# Nanobody recognition of the peptide chaperone PqqD

The target is the pyrroloquinoline quinone biosynthesis peptide chaperone PqqD from an unclassified Caballeronia, or possibly one domain of it.

Target sequence: MNIPMARARPRLRAPFRIEWDAYRRTVAIVHPLGRAELNRSAGEILSLCDGTRALDDIIDALEARFHATGLAADVSRFIDEARSRGWLD

Starting nanobody, numbered sequentially rather than by an antibody scheme: QVQLQESGGGLVQAGGSLRLSCAASGRTSSIGSVGWFRQAPGKEREFVATVDWIIGDAVYADFVKGRFTLSRDNAKNMVYLQMNSLKPEDTAVYYCGARDHLSVGYTESDYEYWGQGTQVTVSS

Predicted complex (target, then binder):
Amino acid sequence: MNIPMARARPRLRAPFRIEWDAYRRTVAIVHPLGRAELNRSAGEILSLCDGTRALDDIIDALEARFHATGLAADVSRFIDEARSRGWLD
Amino acid sequence: QVQLQESGGGLVQAGGSLRLSCAASGRTSSIGSVGWFRQAPGKEREFVATVDWIIGDAVYADFVKGRFTLSRDNAKNMVYLQMNSLKPEDTAVYYCGARDHLSVGYTESDYEYWGQGTQVTVSS
């Protein structure tokens, strides 16, 4: 197994959370000490990172929802970036 | 380290169509969205449209009024601007720009990487 158990099912690291604002049509990653607005795809991906989905399941869910194909590379690279920022376990 | 290259500009008569292309290369994994801006002589660069890199949602400036369509081809790292029903006032240099996942907004300062531009000229 080349992938650590914690990385096999991406999970947003506590106390980070994703906050959707339907009125403003915006999404943010929120921590008690601050927040940062995200583009739509970042919010959608991180909302699926709850520790119950393997990377392939996250990709499949996004492709189905947005009627898209070929998202694997972009989603995988986003997950790597989110880990490097300390947002994911 | 994202490089962007526009193509597809040219001379067209009013009412005509053009399709602009923006080819992205380099660290495309850092791209959150790609947008089109335009600049007519003596004017500031103004927002035309932007598309989310991963999911393909697009937002358009009001002056577009359904005449332009923005799309992304994930497999080719390409963004396209299909421009229909062109008017002389659409004459400008069109630039594509890219930004990361934390940059939101519709102004020139919200975009980090830029192409060299492609000229669109619409004759009456």

The site on the target runs from a strand (A36, E37) through a loop (L38, N39) into a helix bearing R40, S41, A42 and I45. It also includes helical F66, D74, R77, F78, E81 and R85, and the loop residue W87. Every structure and binding effect here is computed, not measured.

Each trial is compared with the working design, the best so far. Substitutions are always in the nanobody.

## D52→M, D100→E and L102→N

D52 in CDR2 hydrogen-bonds to the target's N39 and S41. In CDR3, D100 grazes target R85, and L102 rests against target R85 and W87.

The variant is far less likely to bind, by the model, and has no reliable pose. Methionine cannot reproduce aspartate's hydrogen bonds, but the three effects cannot be separated.

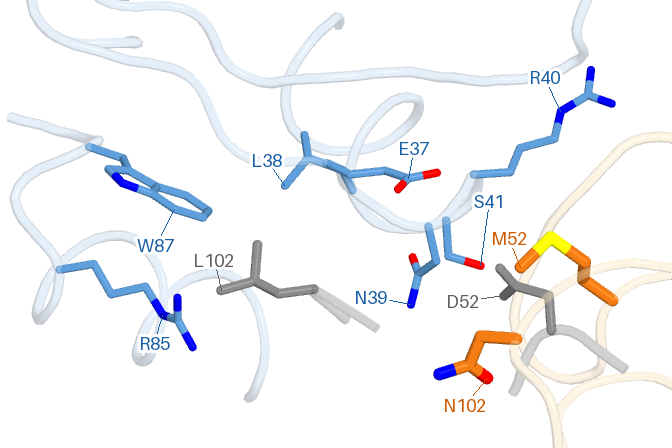
D52→M and L102→N near target N39, S41, R85 and W87, with old side chains gray, new ones orange and target residues blue. Dashes in these pictures mark polar contacts in a single prediction; the text follows the consensus of the predictions, so the two can differ.

## D52→I, D57→G and L102→F

Alongside D52 and L102, this trial alters D57 in CDR2, which forms a salt bridge with target R40.

Predicted binding is much weaker, and no dependable complex emerges. Removing both aspartates plausibly leaves the target's N39–S41 segment short of polar partners.

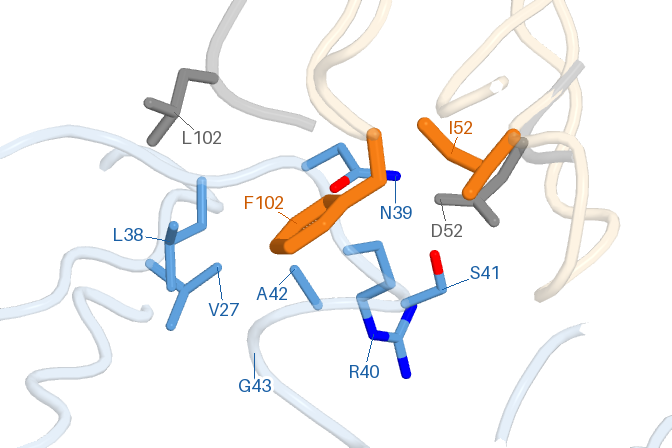
L102→F and D52→I, laid onto the earlier pose, near target L38, N39, R40 and S41.

## D100→N

The CDR3 aspartate only brushes target R85.

The predicted effect is negative. Asparagine makes the same marginal contact, so the likely loss is charge attraction, which can act without close packing.

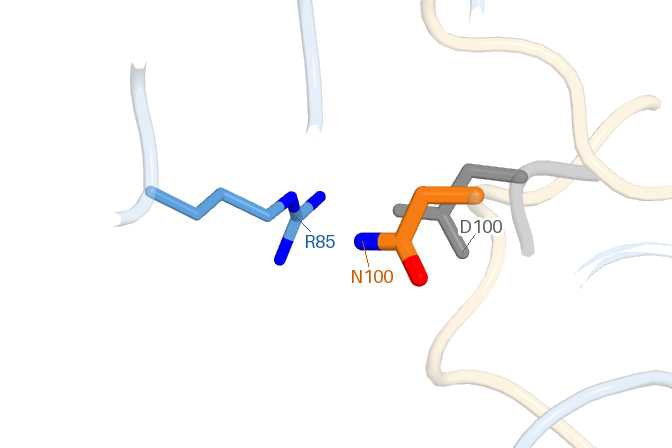
D100→N beside target R85.

## D52→W, I55→V and H101→Y

D52 bonds to target N39 and S41, while I55 in CDR2 lies against target R40, S41 and F66. H101 in CDR3 bonds to target N39, both backbone to backbone and through a further hydrogen bond, and touches target A42 and F78.

The combination underperforms severely in silico, with no settled pose. Tryptophan may be ill suited to the small polar niche at 52, though the other substitutions could contribute.

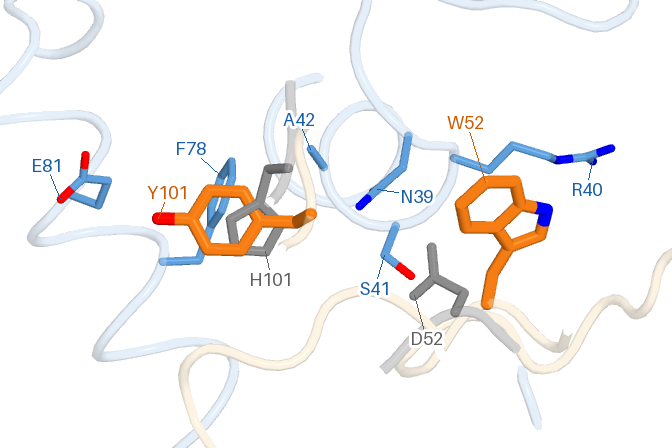
H101→Y and D52→W near target N39, S41, A42 and F78.

## S29→D

S29 in CDR1 sits against target R77.

Predicted binding is far weaker, and the model cannot place the nanobody with confidence. No contacts are available to explain this. Aspartate might seem to suit an arginine, but the acidic D74 and E81 on the same target helix may repel it.

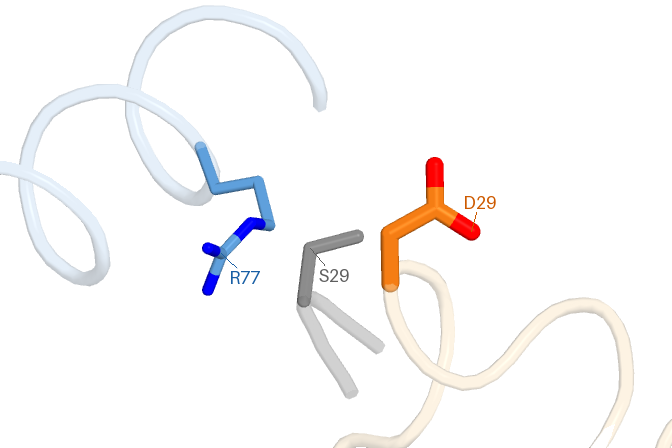
S29→D beside target R77.

## I54→M

I54 in CDR2 touches target S41 and D74.

This variant is less likely to bind, by the model. Methionine keeps both contacts and reaches target I45 and V75, so the contacts do not explain the decline. A compact, branched side chain may simply fit better.

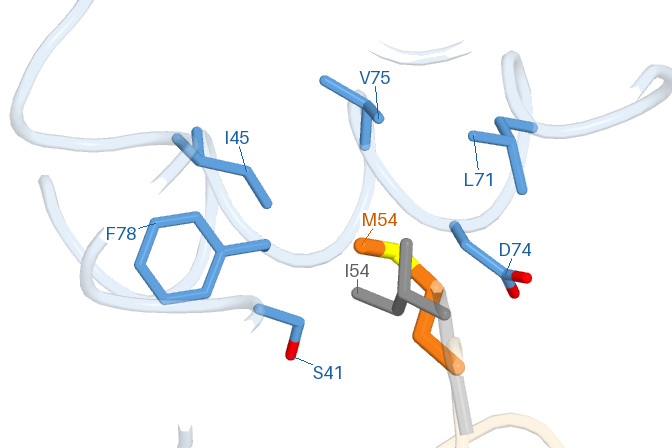
I54→M among target S41, I45, D74 and V75.

## H101→F

H101 hydrogen-bonds to target N39 and lies next to target A42 and F78.

The substitution outperforms in silico and enters the working design. Phenylalanine keeps only the backbone bond to N39, but its ring now touches target E81, R85 and W87 as well as A42 and F78. Nanobody L102 loses contact with R85. Covering this partly aromatic patch with a nonpolar ring probably outweighs the lost hydrogen bond.

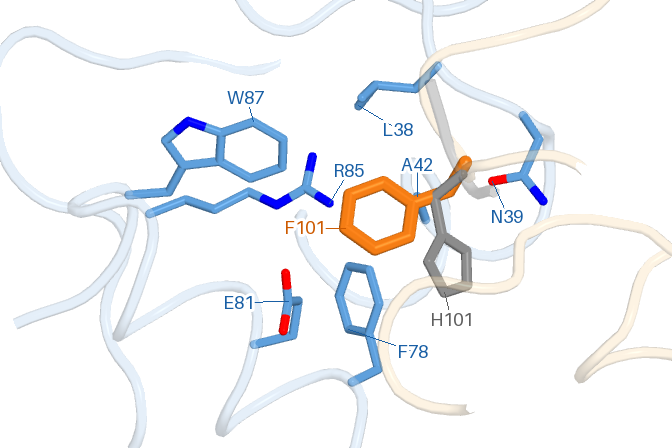
H101→F among target N39, A42, F78, E81, R85 and W87.

## T28→I, D52→N and V104→G

T28 in CDR1 skims target R77, D52 bonds to target S41, and V104 in CDR3 leans on target E37 and N39.

The predicted effect is strongly negative. I28 now rests on R77, but N52 only grazes the N39–S41 segment and G104 makes no lasting contact. Nanobody I55 also leaves target R40 and meets target E44. The losses at 52 and 104 could both matter.

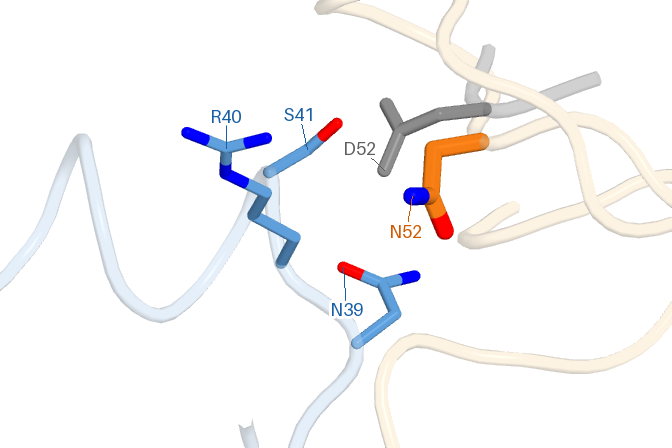
D52→N beside target N39, R40 and S41.

## S103→G, V104→T and T107→S

Of these CDR3 residues, only V104 steadily touches the target, at E37 and N39.

Predicted binding is stronger, and all three substitutions are carried forward. G103 forms a backbone-to-backbone hydrogen bond with E37. T104 keeps valine's contacts and adds its own hydrogen bond to E37, as suits a residue of similar shape with a hydroxyl. S107 stays clear of the target, and nanobody D52 loses its bond to N39. Better pairing with the target strand is the likely benefit, though no substitution is tested alone.

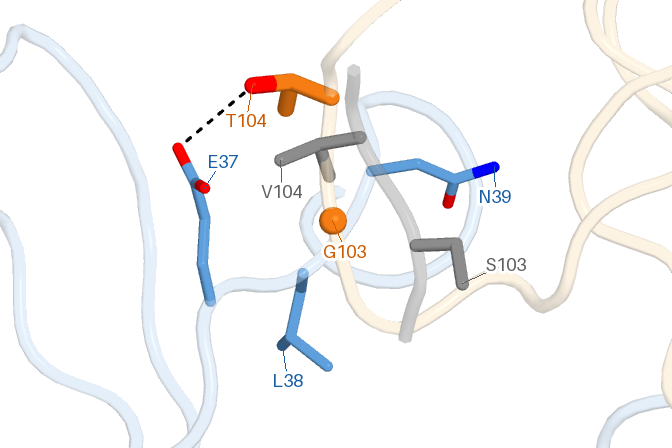
V104→T and S103→G along target E37, L38 and N39.

## T28→K, F101→Y and G103→Q

T28 lightly touches target R77, F101 covers the patch around target F78 and W87, and G103 pairs with the backbone of target E37.

Predicted binding is essentially unchanged, and the working design stands. Y101 hydrogen-bonds to target E81 and R85, Q103 loses the E37 pairing, and K28 only skims R77 and E81. Elsewhere, nanobody R27 trades its salt bridge with E81 for one with target D74, and nanobody S29 loses contacts. Gains and losses may cancel.

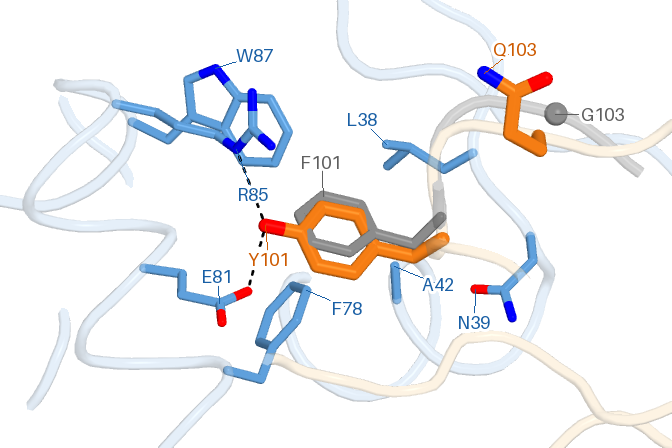
F101→Y and G103→Q near target N39, F78, E81, R85 and W87.

## D52→G

D52 now hydrogen-bonds to both the side chain and the backbone of target S41.

This substitution alone makes the nanobody far less likely to bind, by the model, and leaves no credible pose. S41 lies at the start of a helix, where exposed backbone NH groups favor a carboxylate. Glycine offers them no side chain at all.

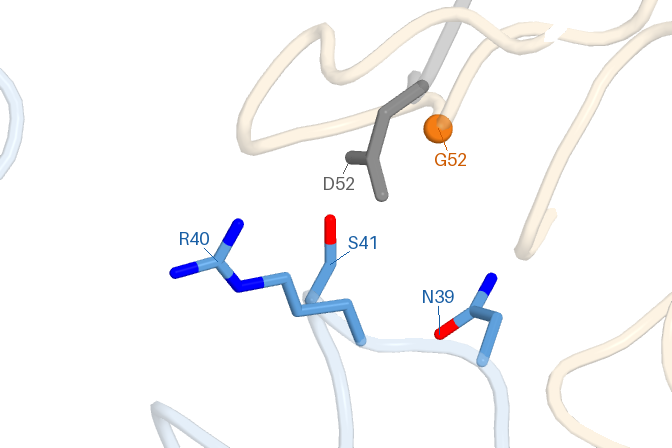
D52→G beside target N39, R40 and S41.

## G103→L

G103 bonds through its backbone to target E37.

Leucine underperforms by a wide margin in silico. It retains that bond and adds contacts with target E37, L38 and N39, but nanobody I54 loses its hold on target I45 and F78. The added bulk may shift the whole binder. The cause is uncertain, since glutamine was tolerated here alongside other substitutions.

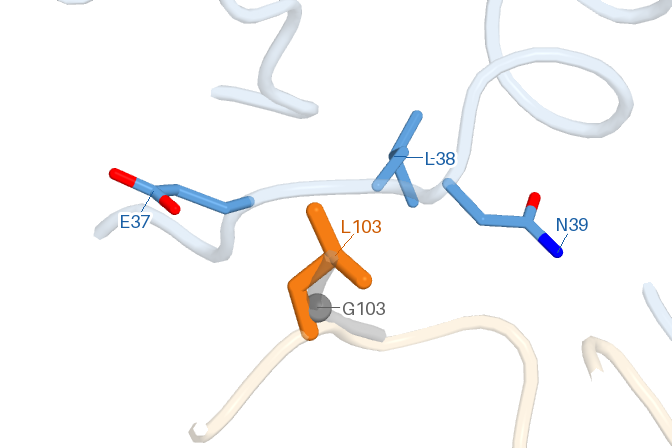
G103→L against target E37, L38 and N39.

## D57→Y, F101→R and T104→F

D57 pairs with target R40, F101 covers the target's F78 and W87 patch, and T104 bonds to target E37.

The predicted effect is large and negative, with no trustworthy pose. Together the substitutions remove an acid, a hydroxyl and a well-seated ring, and may bring a positive charge near target R85. Any of these could be responsible.

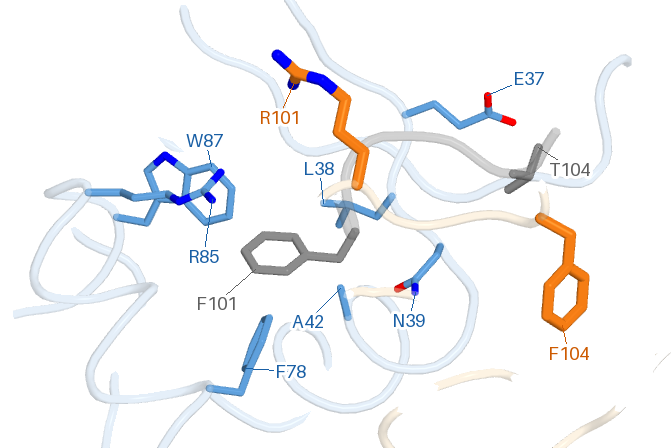
F101→R and T104→F, laid onto the earlier pose, near target E37, F78, R85 and W87.

## L102→Q

L102 rests against target W87.

The variant performs about equally in silico and is not adopted. Glutamine keeps the W87 contact, touches target A36 and hydrogen-bonds to target R85. Elsewhere, nanobody D52 regains its bond to target N39, while I54 loses target I45. Position 102 apparently has room for a polar side chain.

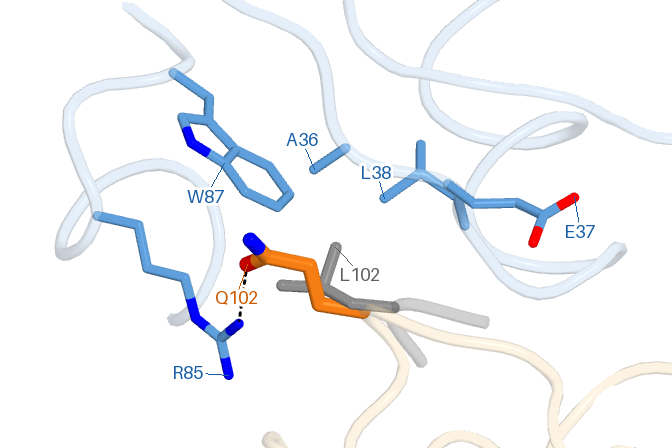
L102→Q near target A36, R85 and W87.

## I54→Y

In the working design, I54 nestles against target I45, D74 and F78.

Predicted binding is much weaker. Tyrosine still touches D74 and F78 but misses I45, and neighboring nanobody I55 loses target R40. The ring is probably too large for this recess, consistent with methionine also faring worse than isoleucine.

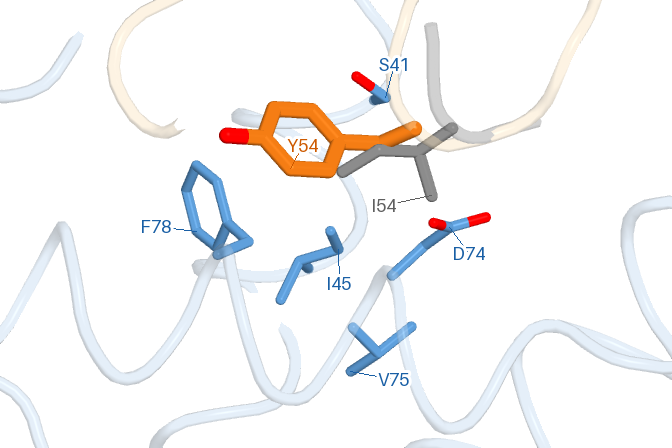
I54→Y among target S41, I45, D74 and F78.

## S29→M, D100→T and F101→G

S29 now touches target R77 and hydrogen-bonds to target E81. D100 forms a salt bridge with target R85, and F101 spans the adjacent aromatic patch.

This variant is much less likely to bind, by the model. M29 and G101 make only backbone hydrogen bonds, to target R77 and N39 respectively, and T100 has no stable contact. Nanobody L102 moves onto target F78 and E81, evidently without making up the loss. The missing ring and charge are both plausible causes.

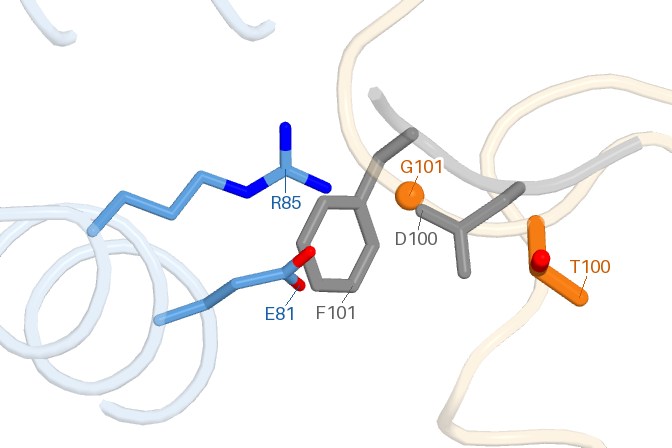
F101→G and D100→T near target E81 and R85, with the old binder laid onto the new pose.

## D52→S

D52 engages both the side chain and the backbone of target S41.

The predicted effect is sharply negative. Serine keeps the side-chain bond but loses the backbone one. The nanobody's salt bridges from D57 to target R40 and from framework R72 to target D74 also vanish, suggesting that the aspartate helps position the surrounding interface.

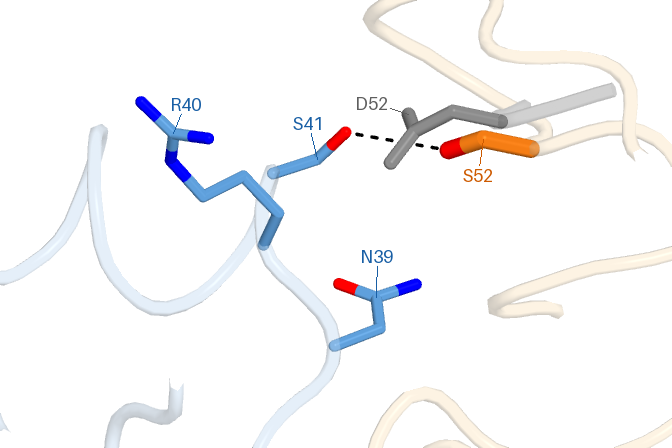
D52→S beside target N39, R40 and S41.

## D52→N

This substitution neutralizes the aspartate that bonds to target S41 and its backbone, while preserving its size.

Asparagine greatly underperforms in silico. It too loses the backbone bond, and nanobody I55 shifts from target R40 toward E44, gaining a backbone bond to S41. Shape alone seems insufficient here: the helix start appears to need the charged carboxylate.

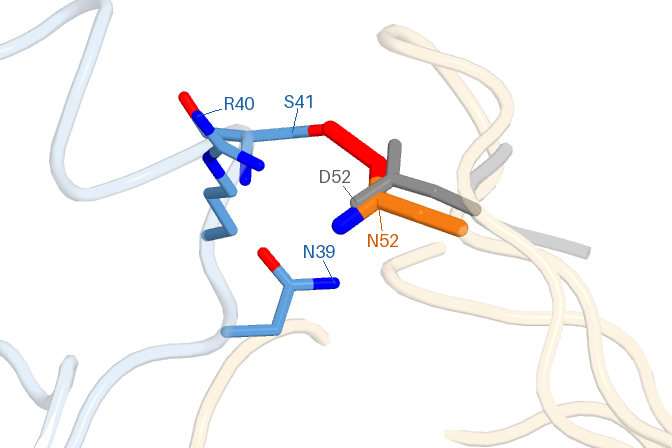
D52→N next to target N39, R40 and S41.

## What PqqD wants from a binder

The best design carries H101→F, S103→G, V104→T and T107→S. Its predicted binding is much stronger than that of the starting nanobody, and its interface is modelled with confidence.

Final sequence: QVQLQESGGGLVQAGGSLRLSCAASGRTSSIGSVGWFRQAPGKEREFVATVDWIIGDAVYADFVKGRFTLSRDNAKNMVYLQMNSLKPEDTAVYYCGARDFLGTGYSESDYEYWGQGTQVTVSS

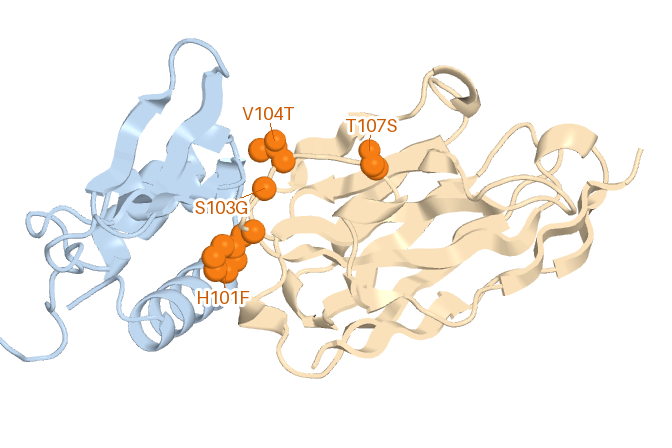
The final complex, with the target pale blue, the binder pale orange and side chains that differ from the start as orange spheres.

In CDR2, the predictions favor aspartate at 52, facing the helix start at target S41, and isoleucine at 54, against target I45 and F78. The nanobody's I55 on target F66 and its salt bridges from D57 to target R40 and R72 to target D74 complete this side, though none is tested alone.

In CDR3, they favor an acid at 100 near target R85 and a phenyl ring at 101 over target A42, F78 and W87. Glycine at 103 and threonine at 104 together supply hydrogen bonds to target E37, while position 102 accepts leucine or glutamine.

The predictions argue against neutral residues at 52 or 100, methionine or tyrosine at 54, leucine at 103 and aspartate in place of the serine at 29. On this target, additional contacts alone do not ensure stronger predicted binding.